# Editing a minibinder against phosphoenolpyruvate–glycerone phosphotransferase

The target is phosphoenolpyruvate–glycerone phosphotransferase from Lactobacillales.

Target sequence: MSNLLILVSHSPQITEGLKELLETMVPDDNNRFEVIAAGGTDDGEIGTSVNRILDPILANPDKEIFIFTDMGSAVLSAETALDFLDDDAKSHTHLVKGPLVEGAYVGAVQSTIDRTPEELLQAVKKQS

Starting binder sequence: MSEMEEIKAALSKVDMDEFEAAAMSGEEALEEFVRELLKGVDEGSPAARAIRSLYRVFRKYYLN

Predicted structure:
């Protein structure tokens, strides 16, 4: 089973760079995680987009999904996306507390190991 | 159009920076901004629900 890691920041470049870092630094021979760079507006400018967060969730109903954010206000776009999920989608979508870079790195590493969503969330919390 | 497509269409029309700025300015500013977004939107529609969800999330964070 693979996890979906959604990265949210006001900067599209921050999320694209972090995606590249995770894919490079975390060996994933068994394709245990996929990374979505969801930063910026729909037009690629500084800001956030609820739809850039919502779309990958809706497209991946069979994955466990973890959302990482860099600023407090970026959390609001992620929380809004969660409001539109049905109970099933919401049950496998997790808004992760903590710093974006360190949290997403731990999330990627934990994805390569047999962890429950709760164990992954606990591991991120310990590192923050 | 499905309800989800209507929700997404409504969300794509919202300037999130302006919405956040309104919320940061206070309850009256946020309510005025939301009232403007709801002009011409059917009260029970999925679009209205999308706008009200944004209001609830931002109000909770900034105005508690």
């Amino acid at each position: 089973m693979s996890n979906l890691l959604i990265l949210v920041s006001h900067s599209p470049q921050i999320t694209e760079g972090l995606k590249e870092l995770l894919e490079t630094m975390v060996p994933d021979d068994n394709n245990r995680f996929e990374v979505i760079a969801a930063g910026g507006t729909d037009d690629g400018e500084i800001g956030t987009s609820v739809n850039r967060i919502l779309d990958p969730i809706l497209a991946n109903p069979d994955k466990e999904i973890f959302i990482f954010t860099d600023m407090g206000s970026a959390v609001l776009s992620a929380e809004t996306a969660l409001d539109f999920l049905d109970d099933d989608a919401k049950s496998h979508t997790h808004l992760v507390k903590g710093p974006l870079v360190e949290g997403a790195y731990v999330g990627a590493v934990q994805s390569t190991i047999d962890r429950t969503p709760e164990e992954l969330l606990q591991a991120v919390k310990k590192q923050s | 159009m499905s309800e989800m497509e209507e929700i997404k269409a409504a969300l794509s029309k919202v300037d999130m920076d302006e919405f956040e700025a309104a919320a940061m300015s206070g309850e009256e500013a946020l309510e005025e901004f939301v009232r403007e977004l709801l002009k011409g939107v059917d009260e029970g529609s999925p679009a209205a629900r999308a706008i009200r969800s944004l209001y609830r999330v931002f109000r909770k964070y900034y105005l508690n």

All structures and effects on binding described here are computed predictions, not measurements.

## The patch around target L76

The first variant is K8R/Y61W. In the binder's first helix, K8 rests against target N51, shares a backbone hydrogen bond with it and forms a salt bridge with target D55. Y61, in the fourth helix, lies against target G72 and L76. The edits decrease the binder's predicted affinity. R8 reproduces the lysine's contacts, while W61 keeps only L76. The larger ring may fit poorly, but neither edit is tested separately.

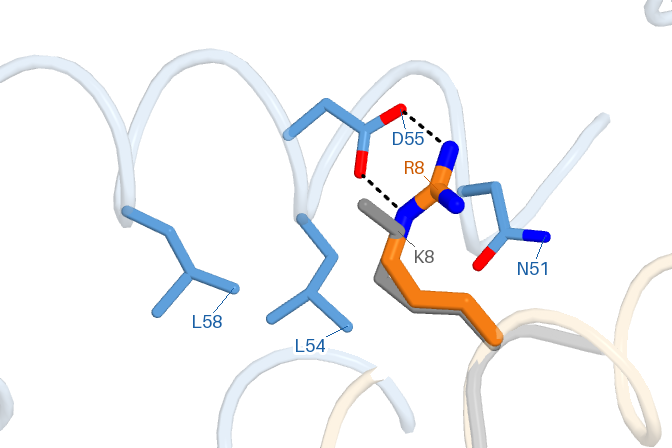
K8R, with the old side chain in gray, the new one in orange and target N51, L54, D55 and L58 in blue. In every panel, a dashed line is a polar contact in that particular model; some don't hold up in repeat predictions, and the text doesn't count them.

Y61I replaces the same tyrosine, over target G72 and L76, with a branched aliphatic side chain. The model expects binding to fall. I61 touches only L76, and new hydrogen bonds from binder D17 to target H10 and S73 apparently do not compensate for the missing ring.

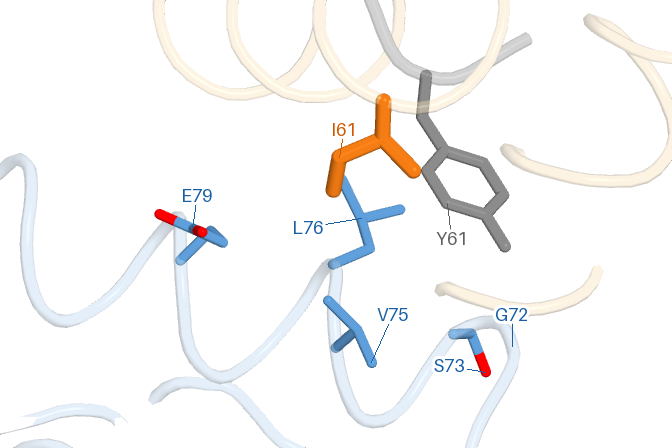
Y61I beside target G72, S73, V75, L76 and E79.

D17S/E20K/R49E/Y61E alters the charge at position 61 and at three other binder positions. D17 grazes target I46 and G47, E20 hydrogen bonds to target S73, and R49 grazes target F84. The modelled interface is much less stable. K20 loses the hydrogen bond, S17 makes no lasting contact, and binder R56 loses its salt bridge to target D83. E61 remains on L76, where a carboxylate probably suits the nonpolar surface poorly, though any of the edits may contribute.

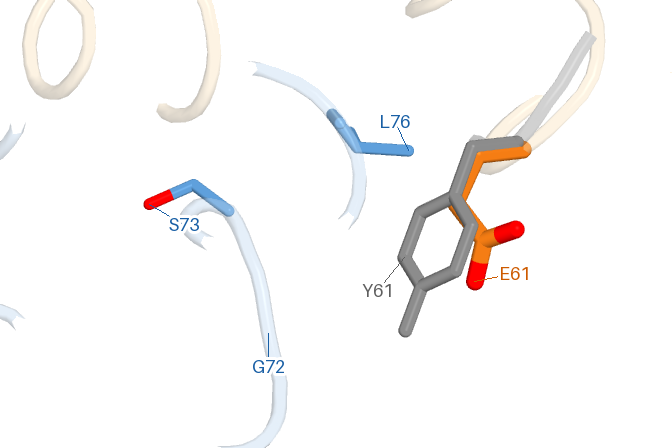
Y61E beside target G72, S73 and L76.

Y61H puts a smaller, polar ring where tyrosine meets target G72 and L76. Modelling suggests that the binder gains affinity, and this variant becomes the parent sequence on which further edits are made. H61 keeps only L76, so losing G72 cannot by itself explain the earlier results. Binder M16 now also reaches target S77, and binder E20 settles against S73. A compact ring may let the second helix sit more closely.

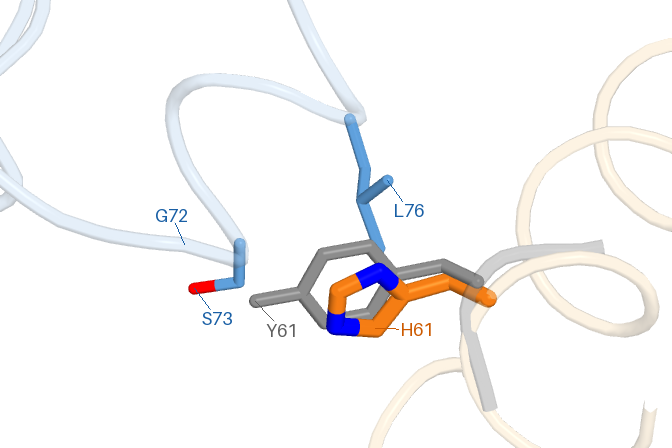
Y61H beside target G72, S73 and L76.

## The surface spanning target V50, T80 and F84

M16Q/V57I changes a methionine that touches target V50 and S77 and a valine that touches target L76. With these edits, the binder is predicted to bind much worse. Q16 hydrogen bonds to S77 but leaves V50, while I57 extends its reach to target E79 and T80. Lost nonpolar contact at position 16 is a plausible cause, though it is not isolated.

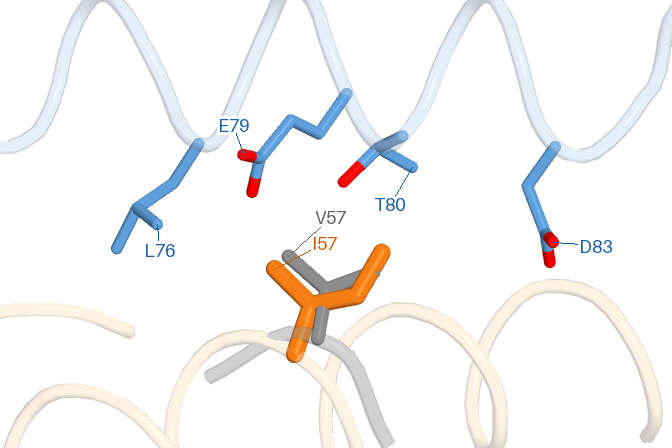
V57I beside target L76, E79, T80 and D83.

K8R/L54F/V57L/Y62L alters the lysine at target N51 and D55, binder L54 at target T80, and binder V57 and Y62 at target L76. The predicted complex is far looser than that of the parent sequence. The model cannot place the binder reliably, so contacts offer no explanation.

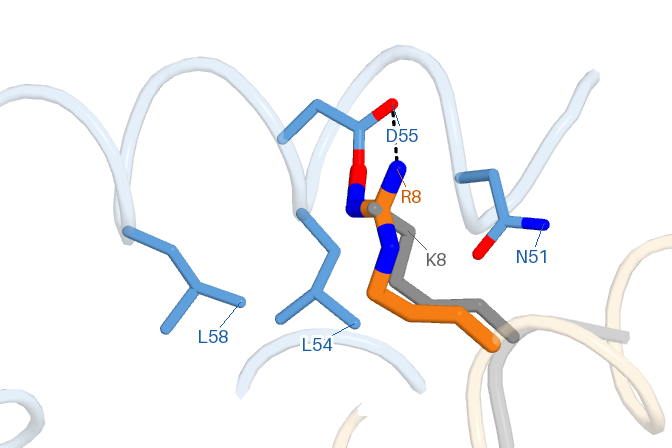
K8R beside target N51, L54, D55 and L58.

In K8I/M16F/R49L/Y62I, every replacement is hydrophobic. Beforehand, K8 engages target N51 and D55, M16 touches target V50 and S77, R49 grazes target F84, and Y62 meets target L76. The change sharply decreases predicted affinity. The binding geometry is again uncertain. Isoleucine cannot form a salt bridge with D55, which may be part of the cost.

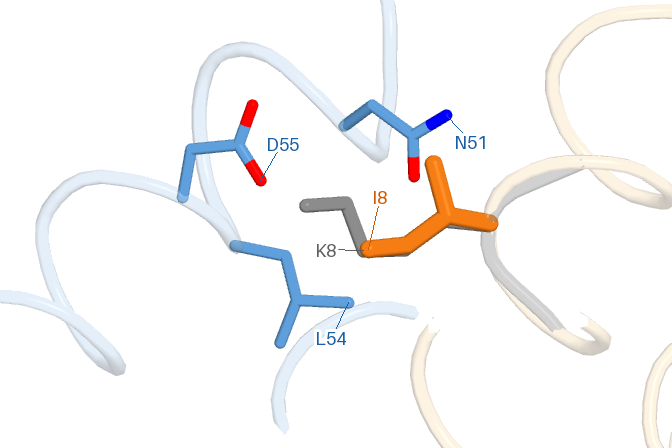
K8I near target N51, L54 and D55, with the variant superimposed on the parent sequence's pose.

M4L/K8R/L11S/E20I edits binder K8 along with M4, which touches target L58, L11, which touches target V50 and F84, and E20, which bonds to target S73. The model expects binding to fall steeply. No dependable arrangement of the complex emerges. On chemical grounds, serine should cover less nonpolar surface than leucine, and an isoleucine side chain cannot hydrogen bond.

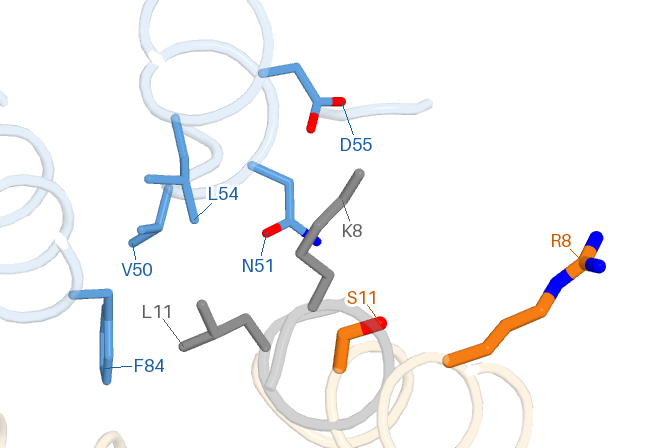
K8R and L11S near target V50, N51, D55 and F84, with the variant superimposed on the parent sequence's pose.

I7V/S12V shortens the isoleucine on target F84 and replaces a serine that only brushes target D42 and N51. The resulting interface is predicted to be less stable. Both valines keep their predecessors' partners, and binder D17 gains a hydrogen bond to target H10, so the contacts do not explain the decline.

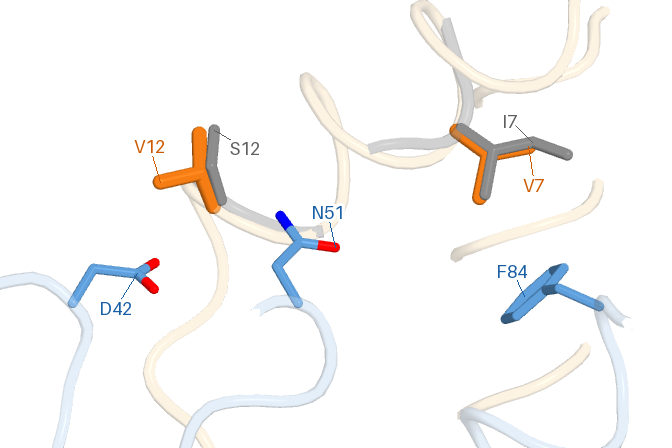
I7V and S12V beside target D42, N51 and F84.

L11Y/E36R changes the leucine on target V50 and F84, along with a third-helix glutamate that has no regular partner on the target. Modelling suggests a large loss of affinity. R36 stays clear of the target, while Y11 touches V50 and T80 but leaves F84. Binder A50 and S53 also lose F84, although M4 gains it and binder S12 and D17 add hydrogen bonds. The tyrosine may disturb the packing around F84.

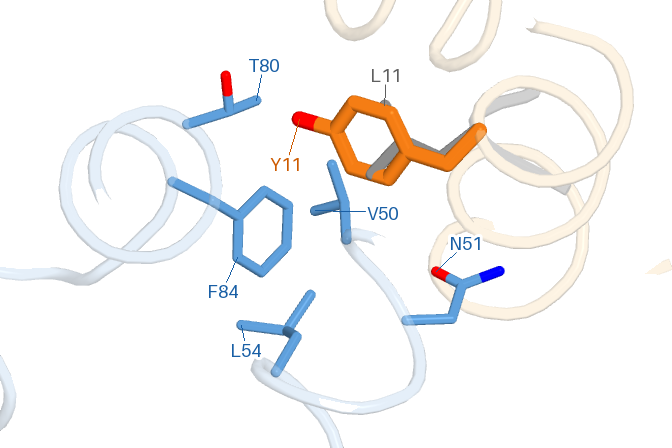
L11Y beside target V50, N51, L54, T80 and F84.

A50T/S53N/L54R/V57R makes the binder's fourth helix more polar. A50 and S53 lie against target F84, S53 also bonds to target D83, and L54 and V57 touch target T80 and L76, respectively. The edited binder is expected to bind much worse. It shifts position, N53 and R57 make no lasting contact, and its H61 leaves L76. R54 reaches D83 and F84 but approaches the like charge of target K90. This largely nonpolar surface probably accommodates arginines poorly.

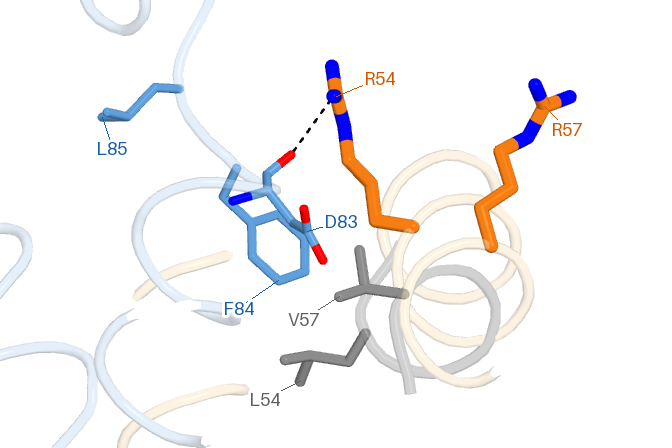
L54R and V57R with target D83, F84 and L85, the old binder superimposed on the new pose.

L11F/E32A replaces the leucine on target V50 and F84, plus a third-helix glutamate without a stable target contact. The predicted complex is tighter, and both edits enter the parent sequence. F11 keeps V50 and F84 and adds target T80, although binder A50 loses F84. A32 stays out of contact, making F11 the likelier contributor. The contrast with tyrosine suggests that this site suits a ring without a hydroxyl, but the accompanying edits differ.

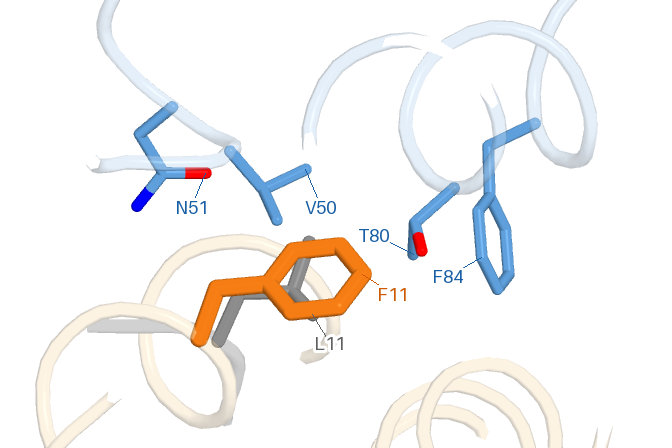
L11F beside target V50, N51, T80 and F84.

## The nonpolar centre and its polar rim

D17L/L54Y changes an aspartate that skims target H10, I46 and G47 and the binder leucine on target T80. The pair greatly decreases predicted affinity. Yet L17 now rests on I46 and G47, and Y54 touches target V50 as well as T80. Added contact need not be favorable: the tyrosine may crowd the site that binder F11 already occupies.

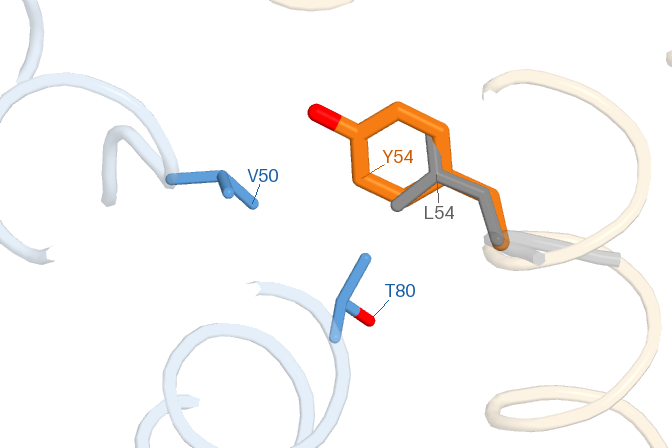
L54Y beside target V50 and T80.

S53T adds a methyl group to the serine that hydrogen bonds to target D83 and touches target F84. The model expects binding to fall. T53 lies against both residues, and binder R49 closes onto F84, but the hydrogen bond disappears, which may account for the cost in this sequence.

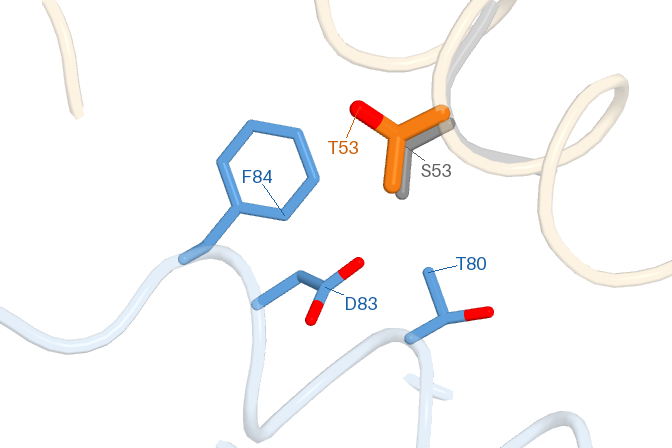
S53T beside target T80, D83 and F84.

E20H/R49V replaces the glutamate bonded to target S73 and the arginine grazing target F84. The modelled interface is far less stable. H20 still touches S73 but no longer bonds to it. Closer packing of V49 on F84 and new hydrogen bonds from binder S12 and D17 do not offset the decline. As with E20K, the lost bond is a reasonable but unproven cause.

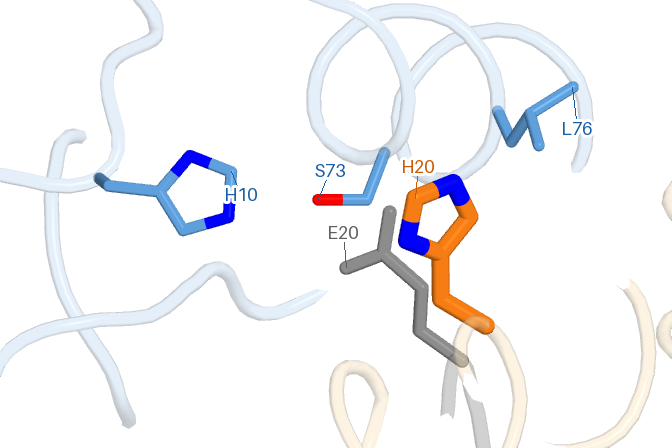
E20H beside target H10, S73 and L76.

S12A/F19I/S53T/V57I spans three binder helices. In the parent sequence, S12 bonds to target N51, F19 has no persistent target contact, S53 engages target D83 and F84, and V57 touches target L76. Modelling suggests that the binder gains affinity, and all four edits are carried forward.

A12 and T53 give up the serines' hydrogen bonds, and I19 remains out of contact. I57, however, spans target L76, E79 and T80, and binder D17 bonds to target H10. The broader reach of I57 may outweigh the losses, though no variant isolates it. S53T lowers predicted binding on its own, so its effect here is either masked or altered by the other edits.

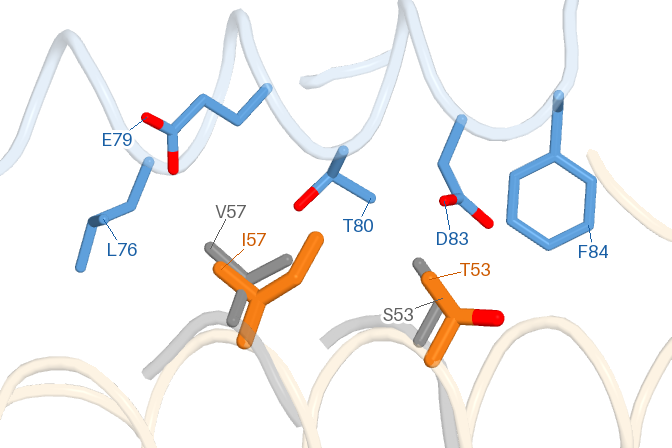
V57I and S53T beside target L76, E79, T80, D83 and F84.

K8G/F11I/I57S/F58R replaces the lysine at target N51 and D55, the ring on target V50, T80 and F84, the isoleucine across target L76, E79 and T80, and a phenylalanine on L76. The binder is predicted to bind much worse. G8 keeps only the backbone hydrogen bond, I11 trades T80 for N51, and binder M4 and M16 lose target L58 and S77, respectively. S57 and R58 both hydrogen bond to T80, probably a poor exchange for the packing and salt bridge given up.

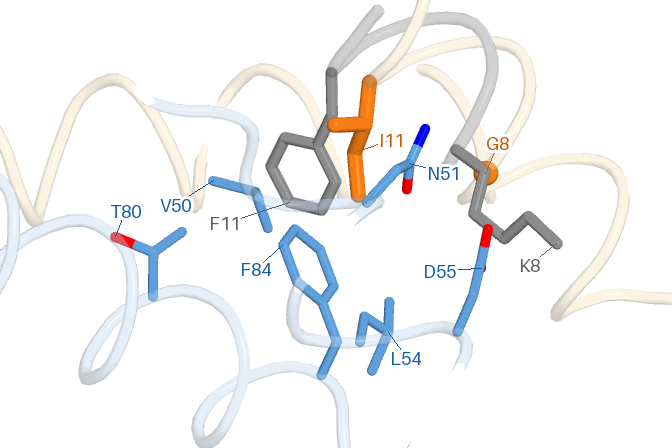
F11I and K8G beside target V50, N51, D55, T80 and F84.

A12S/L38M/K39R/R59K restores serine where alanine brushes target D42 and N51, and conservatively changes three binder residues that do not consistently touch the target. The predicted complex is about as tight as that of the parent sequence, which is retained. S12 makes the same glancing contacts and the others remain apart from the target, consistent with the neutral result.

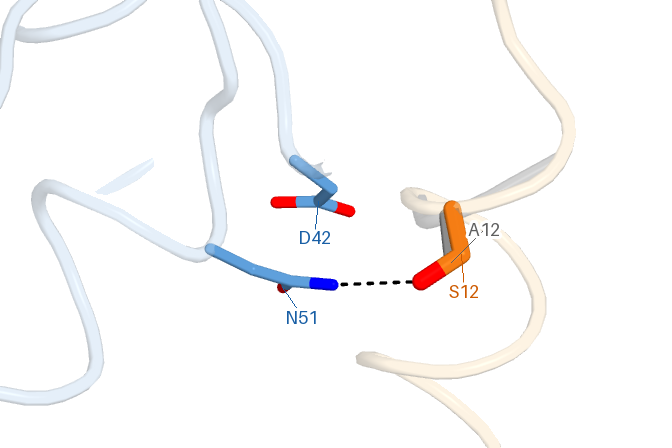
A12S beside target D42 and N51.

## The whole interface

The best design overall carries L11F/S12A/F19I/E32A/S53T/V57I/Y61H. Its interface is modelled with confidence, and it is predicted to bind far better than the starting binder.

Final sequence: MSEMEEIKAAFAKVDMDEIEAAAMSGEEALEAFVRELLKGVDEGSPAARAIRTLYRIFRKHYLN

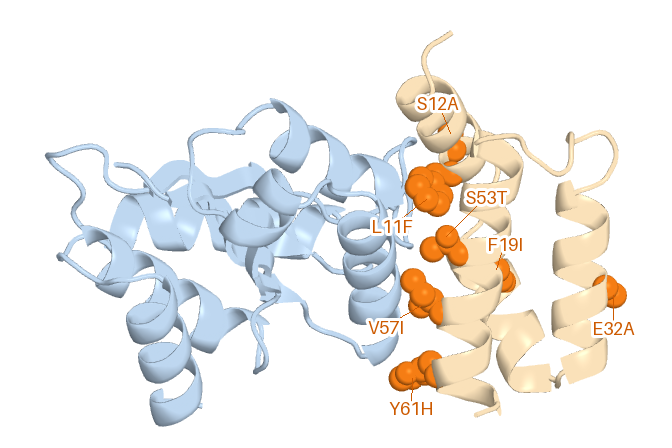
The final complex, with the target in pale blue, the binder in pale orange and side chains that differ from the start as orange spheres.

The predictions favor nonpolar side chains over target V50, L76, T80 and F84. On the binder, these are I7 and F11 in the first helix, M16 in the second, and L54, I57 and F58 in the fourth, with M4 reaching target L58. At binder position 61, histidine's compact ring is preferred to tyrosine or isoleucine, and Y61H is the only predicted gain traced to a single edit.

Around this centre, the favored designs keep charged side chains with specific partners: binder K8 with target N51 and D55, binder E20 with target S73, and binder R56 with target D83. The bond from binder D17 to target H10 is a poor guide, because it also appears in variants predicted to be weaker.

The predictions disfavor variants that put polar or charged side chains at binder positions 11, 16, 54, 57 or 58, enlarge position 54 to an aromatic ring, or replace K8 or E20. Because these warnings come from combined edits, they apply more firmly to the overall pattern than to any one substitution.